# A nanobody against a helical surface of rings and acids

The target, a tetratricopeptide repeat protein from Gammaproteobacteria, poses a mixed chemical problem. Its helices display tyrosines, leucines and other nonpolar groups alongside several acidic side chains. A binder has to cover the greasy parts without stripping water from charges that it cannot pair.

Target sequence: MKKVLILALAIVLSGCASQVQKGAITLAYSNFEDRDYEDTLIYINQAENAKETSAELKAELTYLKARTYEKMGKYSDAKALYGYLVEQHPQSQYSYLAKEKLENRL

Starting nanobody (VHH): QVQLVESGGGLVQAGDSLRLSCAASGRTFGIDSLGWFRQAPGKERERVASIKYNGGKTDYADSVKGRFTISRDNAKRTLYLQMNTLKPEDTAVYYCAALLLIGLEYWGQGTQVTVSS

The predicted pose of the binder on its target:
């Protein structure tokens, strides 16, 4: 059985992708808190694939992904994502946070 | 986003009790902890008490341990600070705060507590 958080698709199509995305985000943060970083990455991917992300949500999920790589000791991957945030999301609060991470030398 | 609104501050006498409330709204995920901070005039803001969002583990500043109790009502999304045996040095603006797992912080507007001797 698949463990994807899916509501009934036949009845509420416009809201189902949104609920799947919301559930994936919740699971990503829950796994991050539990230090289950591989699962964190899986749920971030699911959140991104469930529904088109707004610029704000994309920035948040990218920052969480970078933090997850950092916690895993994958500093080159984390740096790449922090750089992406600074370049592609310059108006986001996550770009400011990413700049601080880069300046403090992972 | 997390929105936080404090209430319950006021003027009391030394030895009195007071209960602060903080109504939370908005985001319900990715929160590490909720807490109470205070700032007296001319002093730096200090942590008073905190509670983990999951698991409910609490922590207190030494100056309030045994006198103050932090608690939550999850159904009402409300954080409390029960302040017993108040002293003049407890006089401050008290702030509710939420710390997200990713490191962002959200703050309320503050509520004044004044303890006269």
């Amino acid at each position: 059985m698949k463990k994807v958080l899916i509501l009934a698709l036949a009845i509420v199509l416009s809201g189902c992708a949104s609920q799947v995305q919301k559930g994936a985000i919740t699971l990503a943060y829950s796994n991050f808190e539990d230090r289950d970083y591989e699962d964190t990455l899986i749920y971030i991917n699911q959140a991104e694939n469930a529904k088109e992300t707004s610029a704000e949500l994309k920035a948040e999920l990218t920052y969480l992904k970078a933090r997850t790589y950092e916690k895993m000791g994958k500093y080159s991957d984390a740096k790449a994502l922090y750089g992406y945030l600074v370049e592609q999301h310059p108006q986001s609060q996550y770009s400011y946070l990413a700049k601080e991470k880069l300046e403090n030398r992972l | 986003q997390v929105q936080l609104v404090e209430s319950g501050g006021g003027l009391v006498q030394a030895g009195d009790s007071l209960r602060l409330s903080c109504a939370a709204s908005g985001r319900t995920f990715g929160i590490d902890s909720l807490g109470w901070f205070r700032q007296a005039p001319g002093k730096e803001r200090e942590r008073v008490a905190s509670i983990k969002y999951n698991g409910g583990k609490t922590d207190y500043a030494d100056s309030v341990k045994g006198r103050f109790t932090i608690s939550r009502d999850n159904a009402k999304r409300t954080l409390y600070l029960q302040m017993n045996t108040l002293k003049p040095e407890d006089t401050a603006v008290y702030y509710c705060a939420a710390l997200l797992l990713i490191g962002l912080e959200y703050w309320g507007q503050g509520t004044q507590v004044t303890v006269s001797s």

Residues are numbered sequentially along each chain, not by an antibody scheme. All structures and binding effects here are computed, not measured, and may be mistaken.

At the start, the binder's CDR1 pairs R27 with target E60, rests F29 on target I25 and Y29, and holds D32 near target E33. In CDR2, N54 hydrogen-bonds to that same E33, while CDR3 supplies the nonpolar L101, I102 and L104. Every swap is in the binder, and each design is built on and compared with the current lead, initially the starting sequence.

## The loops facing the target's glutamates

Design 1 makes the CDR1 swap D32→Y, and predicted binding is far weaker. The aspartate sits near target E33, so removing it might seem to relieve a repulsion, yet the tyrosine variant cannot be placed reliably on the target. The contacts do not explain why, though the ring may suit the loop poorly.

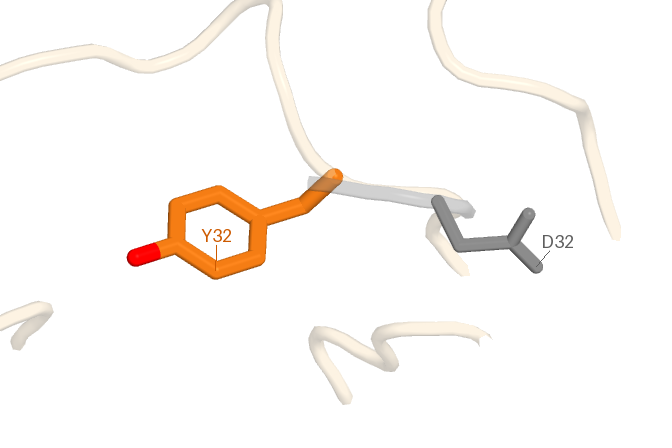
D32→Y overlaid on the earlier pose, with the old side chain gray and the new one orange; target residues, blue in these close-ups, are too distant to appear here. Here and below, any dashes link polar atoms that lie close in one sampled model; the text counts only contacts that most of the models share.

Design 2 combines N54→F in CDR2 with L104→V in CDR3, and predicted affinity decreases sharply. Phenylalanine cannot supply the asparagine's hydrogen bond to target E33, and valine has less reach than the leucine lying against target Q93, Y94 and L97. No dependable binding arrangement emerges, and either swap could be responsible.

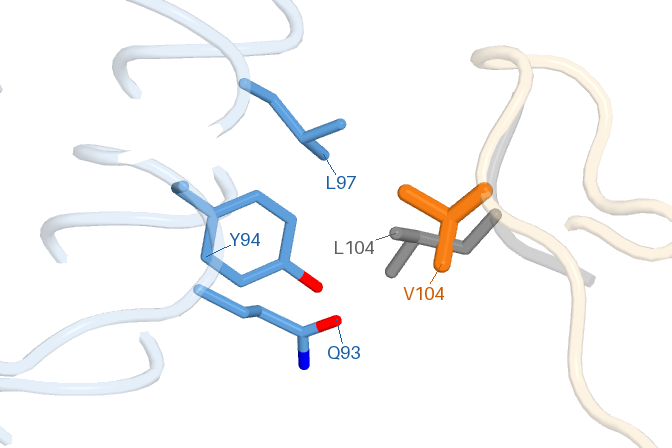
L104→V beside target Q93, Y94 and L97.

Design 3 changes only R27→S in CDR1, which is expected to hurt greatly. Serine is short and neutral, so it cannot reproduce the salt bridge to target E60, and the binder's placement becomes uncertain. This suggests that reaching E60 helps anchor the loop.

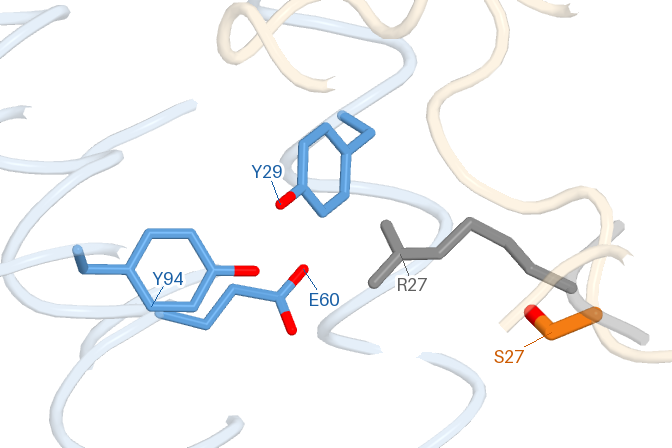
R27→S overlaid on the earlier pose, near target Y29, E60 and Y94.

Design 4 pairs R27→N with L104→Y, and the modelled interaction gets much weaker. Asparagine offers target E60 no positive charge, while tyrosine brings a rigid ring to the leucine's place by target Q93, Y94 and L97. Without a trustworthy pose, the two effects cannot be separated.

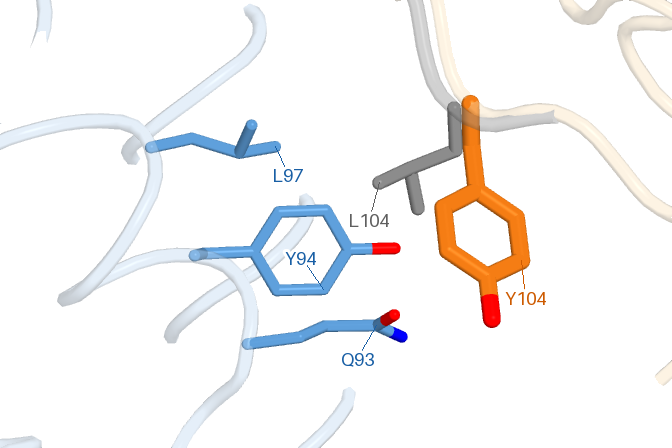
L104→Y overlaid on the earlier pose, by target Q93, Y94 and L97.

Design 5 carries R27→Y and F29→T, both in CDR1, and is predicted to impair binding severely. It gives up the charge pair with target E60 and the ring that covers target I25 and Y29. Either loss could account for its lack of a settled pose, and the starting sequence remains the current lead.

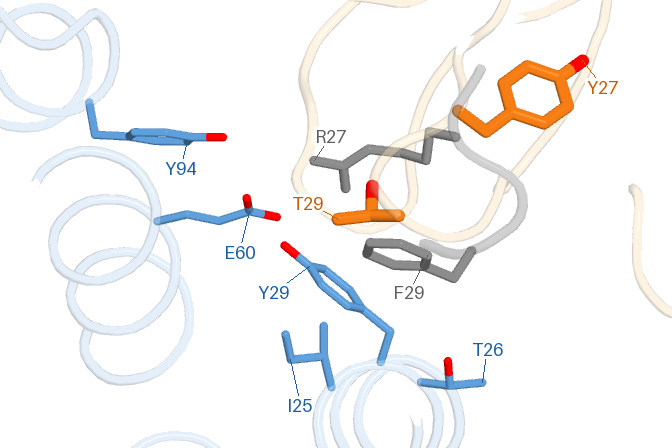
R27→Y and F29→T overlaid on the earlier pose, with target I25, T26, Y29, E60 and Y94.

## CDR3 and CDR2 along the helix bearing target Y29 and E33

Design 6 introduces L101→S and I102→F in CDR3, and predicted affinity decreases steeply. In the current lead, L101 touches target Y29 and E33, while I102 nestles among target Y29, Y63 and Y94, with a backbone hydrogen bond to R67. Serine removes nonpolar surface and phenylalanine may crowd the tyrosines, but the model finds no convincing complex in which to check either idea.

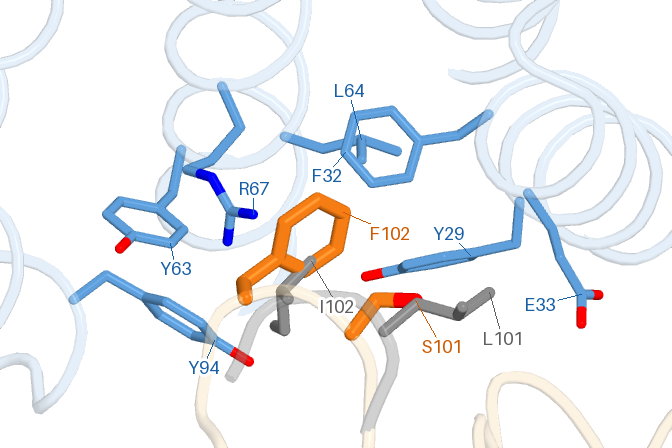
L101→S and I102→F overlaid on the earlier pose, among target residues including Y29, E33, Y63 and Y94.

Design 7 brings Y53→W and N54→R to CDR2, and predicted binding is stronger. Where asparagine makes a hydrogen bond to target E33, arginine lies along that side chain and forms salt bridges with both E33 and D34. A long cation suits neighbouring acids, and position 53 has no lasting target contact with either ring. Arginine is therefore the likelier cause, though it is not tested alone. Both swaps enter the current lead.

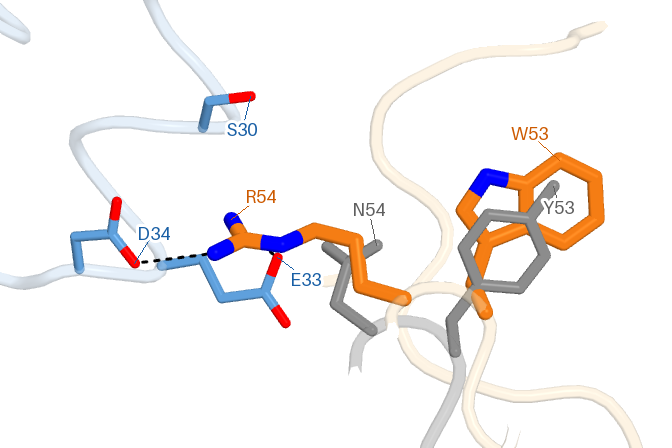
Y53→W and N54→R near target S30, E33 and D34.

Design 8 makes the CDR3 swap I102→L, and predicted affinity increases. Both isomers contact target Y29, Y63, L64 and Y94, and the leucine version even loses the backbone hydrogen bond to target R67. The contacts alone do not explain the gain; branching one carbon farther from the backbone may fit this hollow more comfortably. L102 is carried forward.

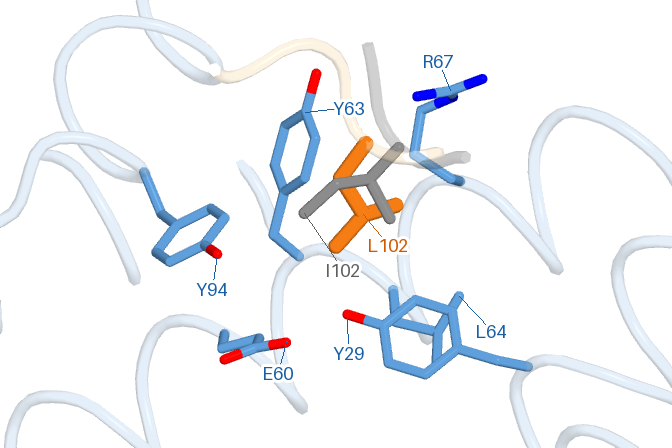
I102→L among target Y29, E60, Y63, L64, R67 and Y94.

## The flanks at target E60, I25 and Q93

Design 9 combines R27→H and T28→W in CDR1, and predicted binding is essentially unchanged. Histidine replaces the salt bridge with a hydrogen bond and close packing against target E60. T28 only grazes target K22, and tryptophan finds no steady partner. Elsewhere, binder F29 gains contact with target K22, and binder Y106 hydrogen-bonds to target Q93. A full charge pair thus seems dispensable in this combination, where E60 is still engaged. Neither swap is kept.

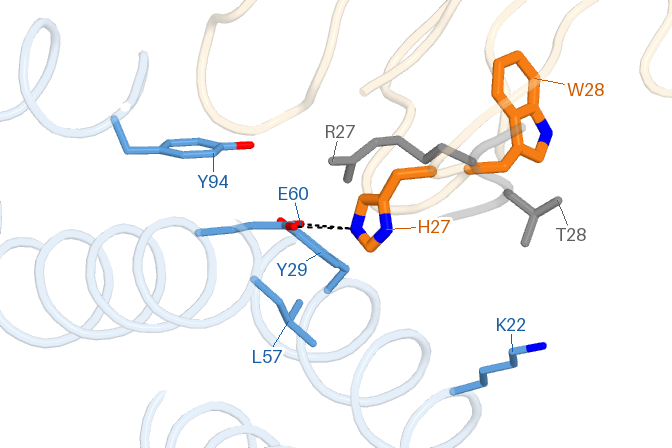
R27→H and T28→W with target K22, Y29, L57, E60 and Y94.

Design 10 tests L104→Y alone in CDR3, and the modelled interaction gets far weaker. Tyrosine keeps the leucine's contacts with target Q93, Y94 and L97 and adds a hydrogen bond to the Q93 backbone. Nothing in those contacts accounts for the drop. The larger ring may fit awkwardly, and an extra hydrogen bond is no guarantee of a gain.

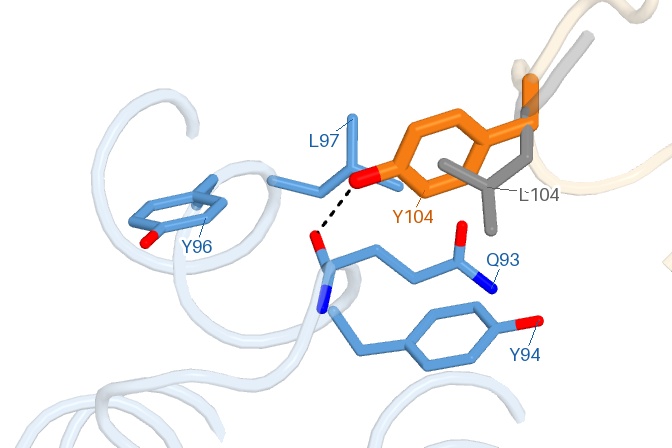
L104→Y against target Q93, Y94, Y96 and L97.

Design 11 joins F29→Y in CDR1 with L101→I in CDR3, a pair that is expected to help. The binder's new Y29 covers target I25 and Y29, just as phenylalanine does. Isoleucine retains target Y29 and E33 and also reaches target F32. Both swaps preserve the character of the side chain, and the wider nonpolar contact may contribute, but neither can be credited alone. This design becomes the current lead.

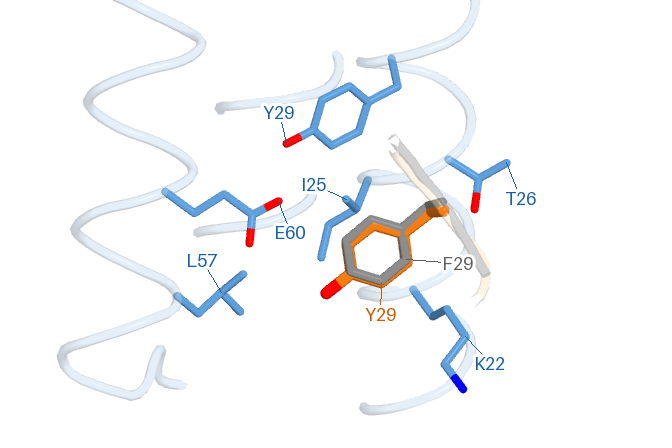
F29→Y near target K22, I25, T26, Y29, L57 and E60.

Design 12 couples L104→Y with Y106→S in CDR3, and predicted affinity decreases. Tyrosine 104 again lies on target Q93, Y94 and L97 and bonds to the Q93 backbone, while serine gives up the faint contact of Y106 with Q93. The decline is milder than in design 10, but the current lead has also changed, so serine cannot be assumed to soften it. L104 and Y106 stay.

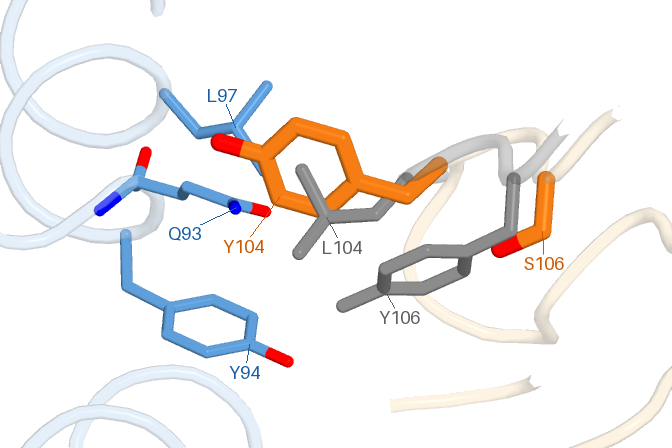
L104→Y and Y106→S beside target Q93, Y94 and L97.

## The surface around target Y29

Design 13 makes the CDR3 swaps L100→V and I101→E, and predicted binding is much weaker. L100 only brushes target Y94, whereas I101 sits against target Y29, F32 and E33. A carboxylate between aromatic rings and another acid is the more obvious suspect, although valine could also disturb the loop. The variant has no reliable placement.

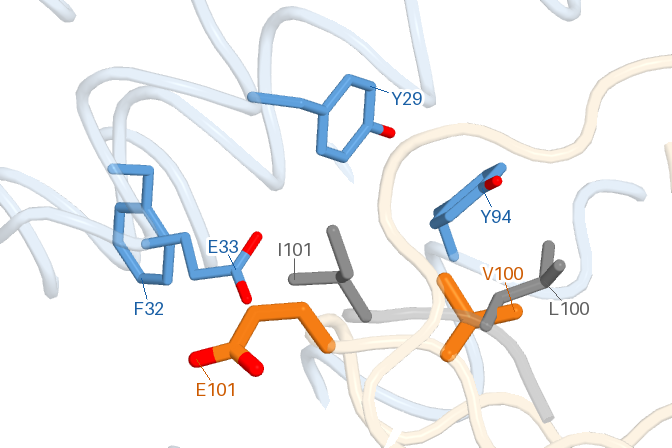
L100→V and I101→E with target Y29, F32, E33 and Y94.

Design 14 combines R27→D in CDR1 with L102→I in CDR3, which is predicted to impair binding greatly. The binder adopts a different pose. Aspartate, which would repel target E60, instead forms a salt bridge with target R67 and a hydrogen bond to Y63. Residue 102 leaves target Y63, L64 and Y94 to lie on Y29, S30 and E33. The new pairings apparently do not make up for those abandoned.

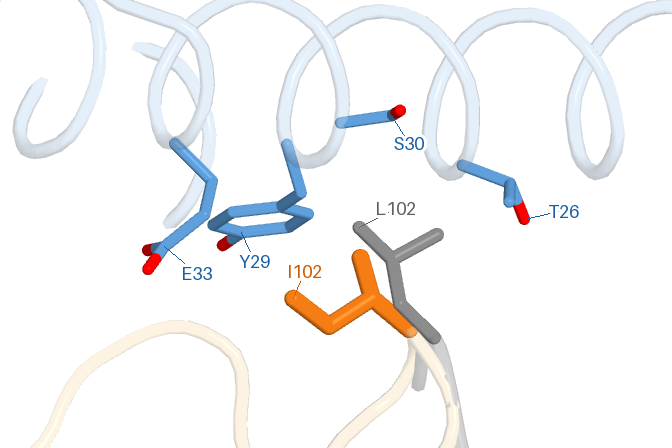
L102→I with the old binder overlaid on the new pose, near target T26, Y29, S30 and E33.

Design 15 restores two starting residues through R54→N and L102→I, and the modelled interaction gets much weaker. Asparagine hardly reaches target E33, so the salt bridges to E33 and D34 disappear. Isoleucine keeps target Y29, Y63 and Y94 but loses L64. The result agrees with designs 7 and 8, without showing how the cost is divided.

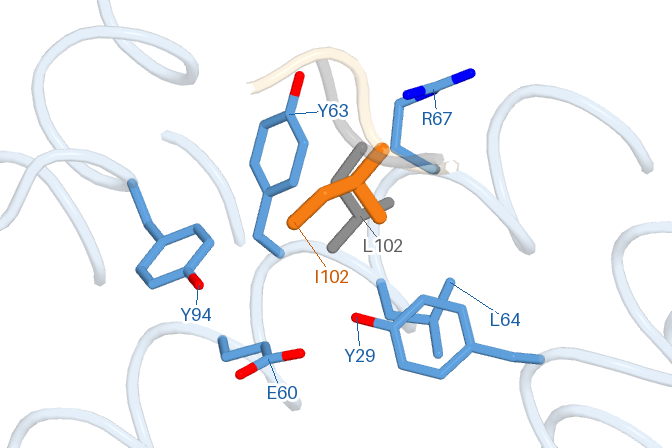
L102→I among target Y29, E60, Y63, L64, R67 and Y94.

Design 16 changes I101→W in CDR3, and predicted affinity decreases markedly. Tryptophan touches and hydrogen-bonds to target E33 but loses the isoleucine's packing on target Y29 and F32, perhaps because it is too bulky to sit there. Binder D32 is also no longer close to E33, yet parting those like charges does not rescue the design.

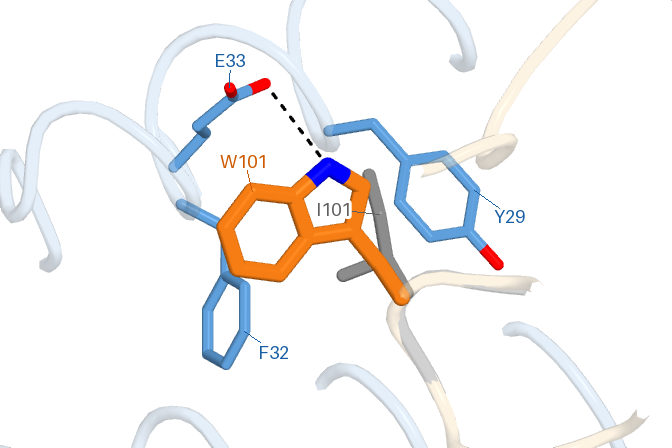
I101→W beside target Y29, F32 and E33.

Design 17 makes the CDR1 swap G30→F, which is expected to hurt badly. Glycine scarcely touches target Y29, whereas phenylalanine settles onto target I25 and Y29. Binder Y106 gains a hydrogen bond to target Q93, but the binder's Y29 loses contact with the target's Y29. The new ring seems to compete with its neighbour, and the loop may also need glycine's backbone freedom.

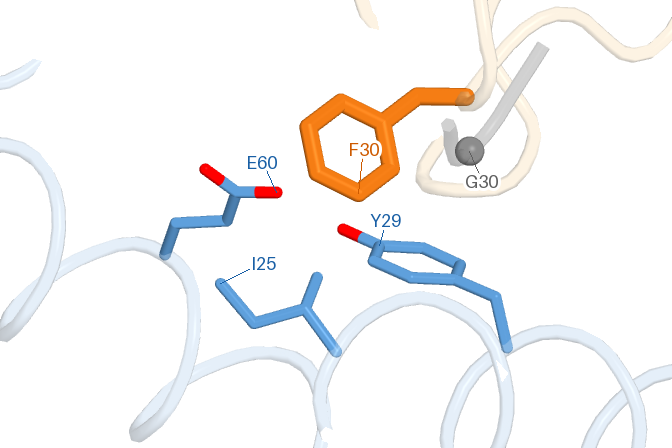
G30→F near target I25, Y29 and E60.

Design 18 pairs I101→D with Y106→L in CDR3, and predicted binding is far weaker. Aspartate keeps only a glancing contact with target Y29 and loses F32 and E33, while residue 106 still just skims target Q93. Binder D32 is no longer near E33, and binder R54 loses its salt bridge to target D34. The acid probably disrupts this patch, although it is not isolated from the leucine swap. Neither is retained.

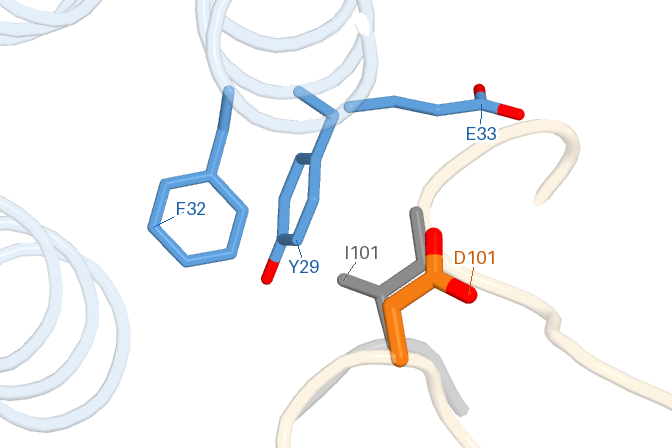
I101→D beside target Y29, F32 and E33.

## What the target wants from a binder

The best design overall is design 11, which carries F29→Y, Y53→W, N54→R, L101→I and I102→L. Its interface is modelled with confidence, and its predicted binding is far stronger than that of the starting nanobody.

Its sequence: QVQLVESGGGLVQAGDSLRLSCAASGRTYGIDSLGWFRQAPGKERERVASIKWRGGKTDYADSVKGRFTISRDNAKRTLYLQMNTLKPEDTAVYYCAALLILGLEYWGQGTQVTVSS

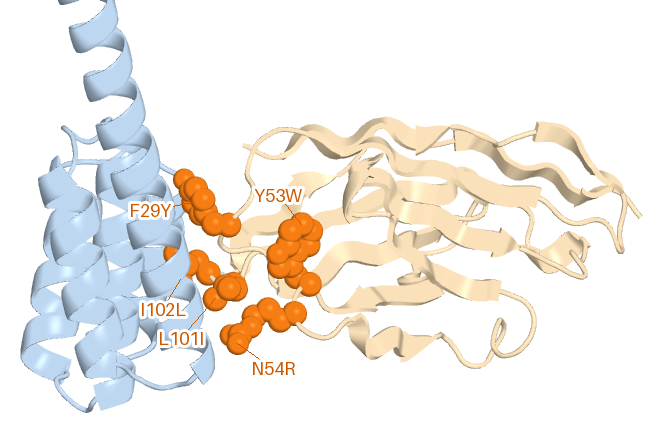
The whole final complex, with the target pale blue, the binder pale orange and the side chains that differ from the start as orange spheres.

The predictions favor medium-sized aliphatic side chains in CDR3: isoleucine at 101 against target Y29, F32 and E33, leucine at 102 among target Y29, Y63, L64 and Y94, and leucine at 104 on target Q93, Y94 and L97. In CDR1 they favor an aromatic ring at 29 over target I25 and Y29, with glycine kept at 30.

The target's acids appear to want partners that can reach them. Arginine at 54 serves target E33 and D34, and arginine at 27 serves target E60, where histidine holds level in the one combination tried. Binder Q1, in the framework, adds a hydrogen bond to target E56, though its value is untested.

The predictions argue against losing the link to target E60 and against large rings at binder positions 30, 32, 101 and 104. Designs with an acid at 101 or phenylalanine at 102 also fare poorly, always in company with another swap. On this surface, the computed results favor matched shape and paired charges over added bulk, even when that bulk brings a new hydrogen bond.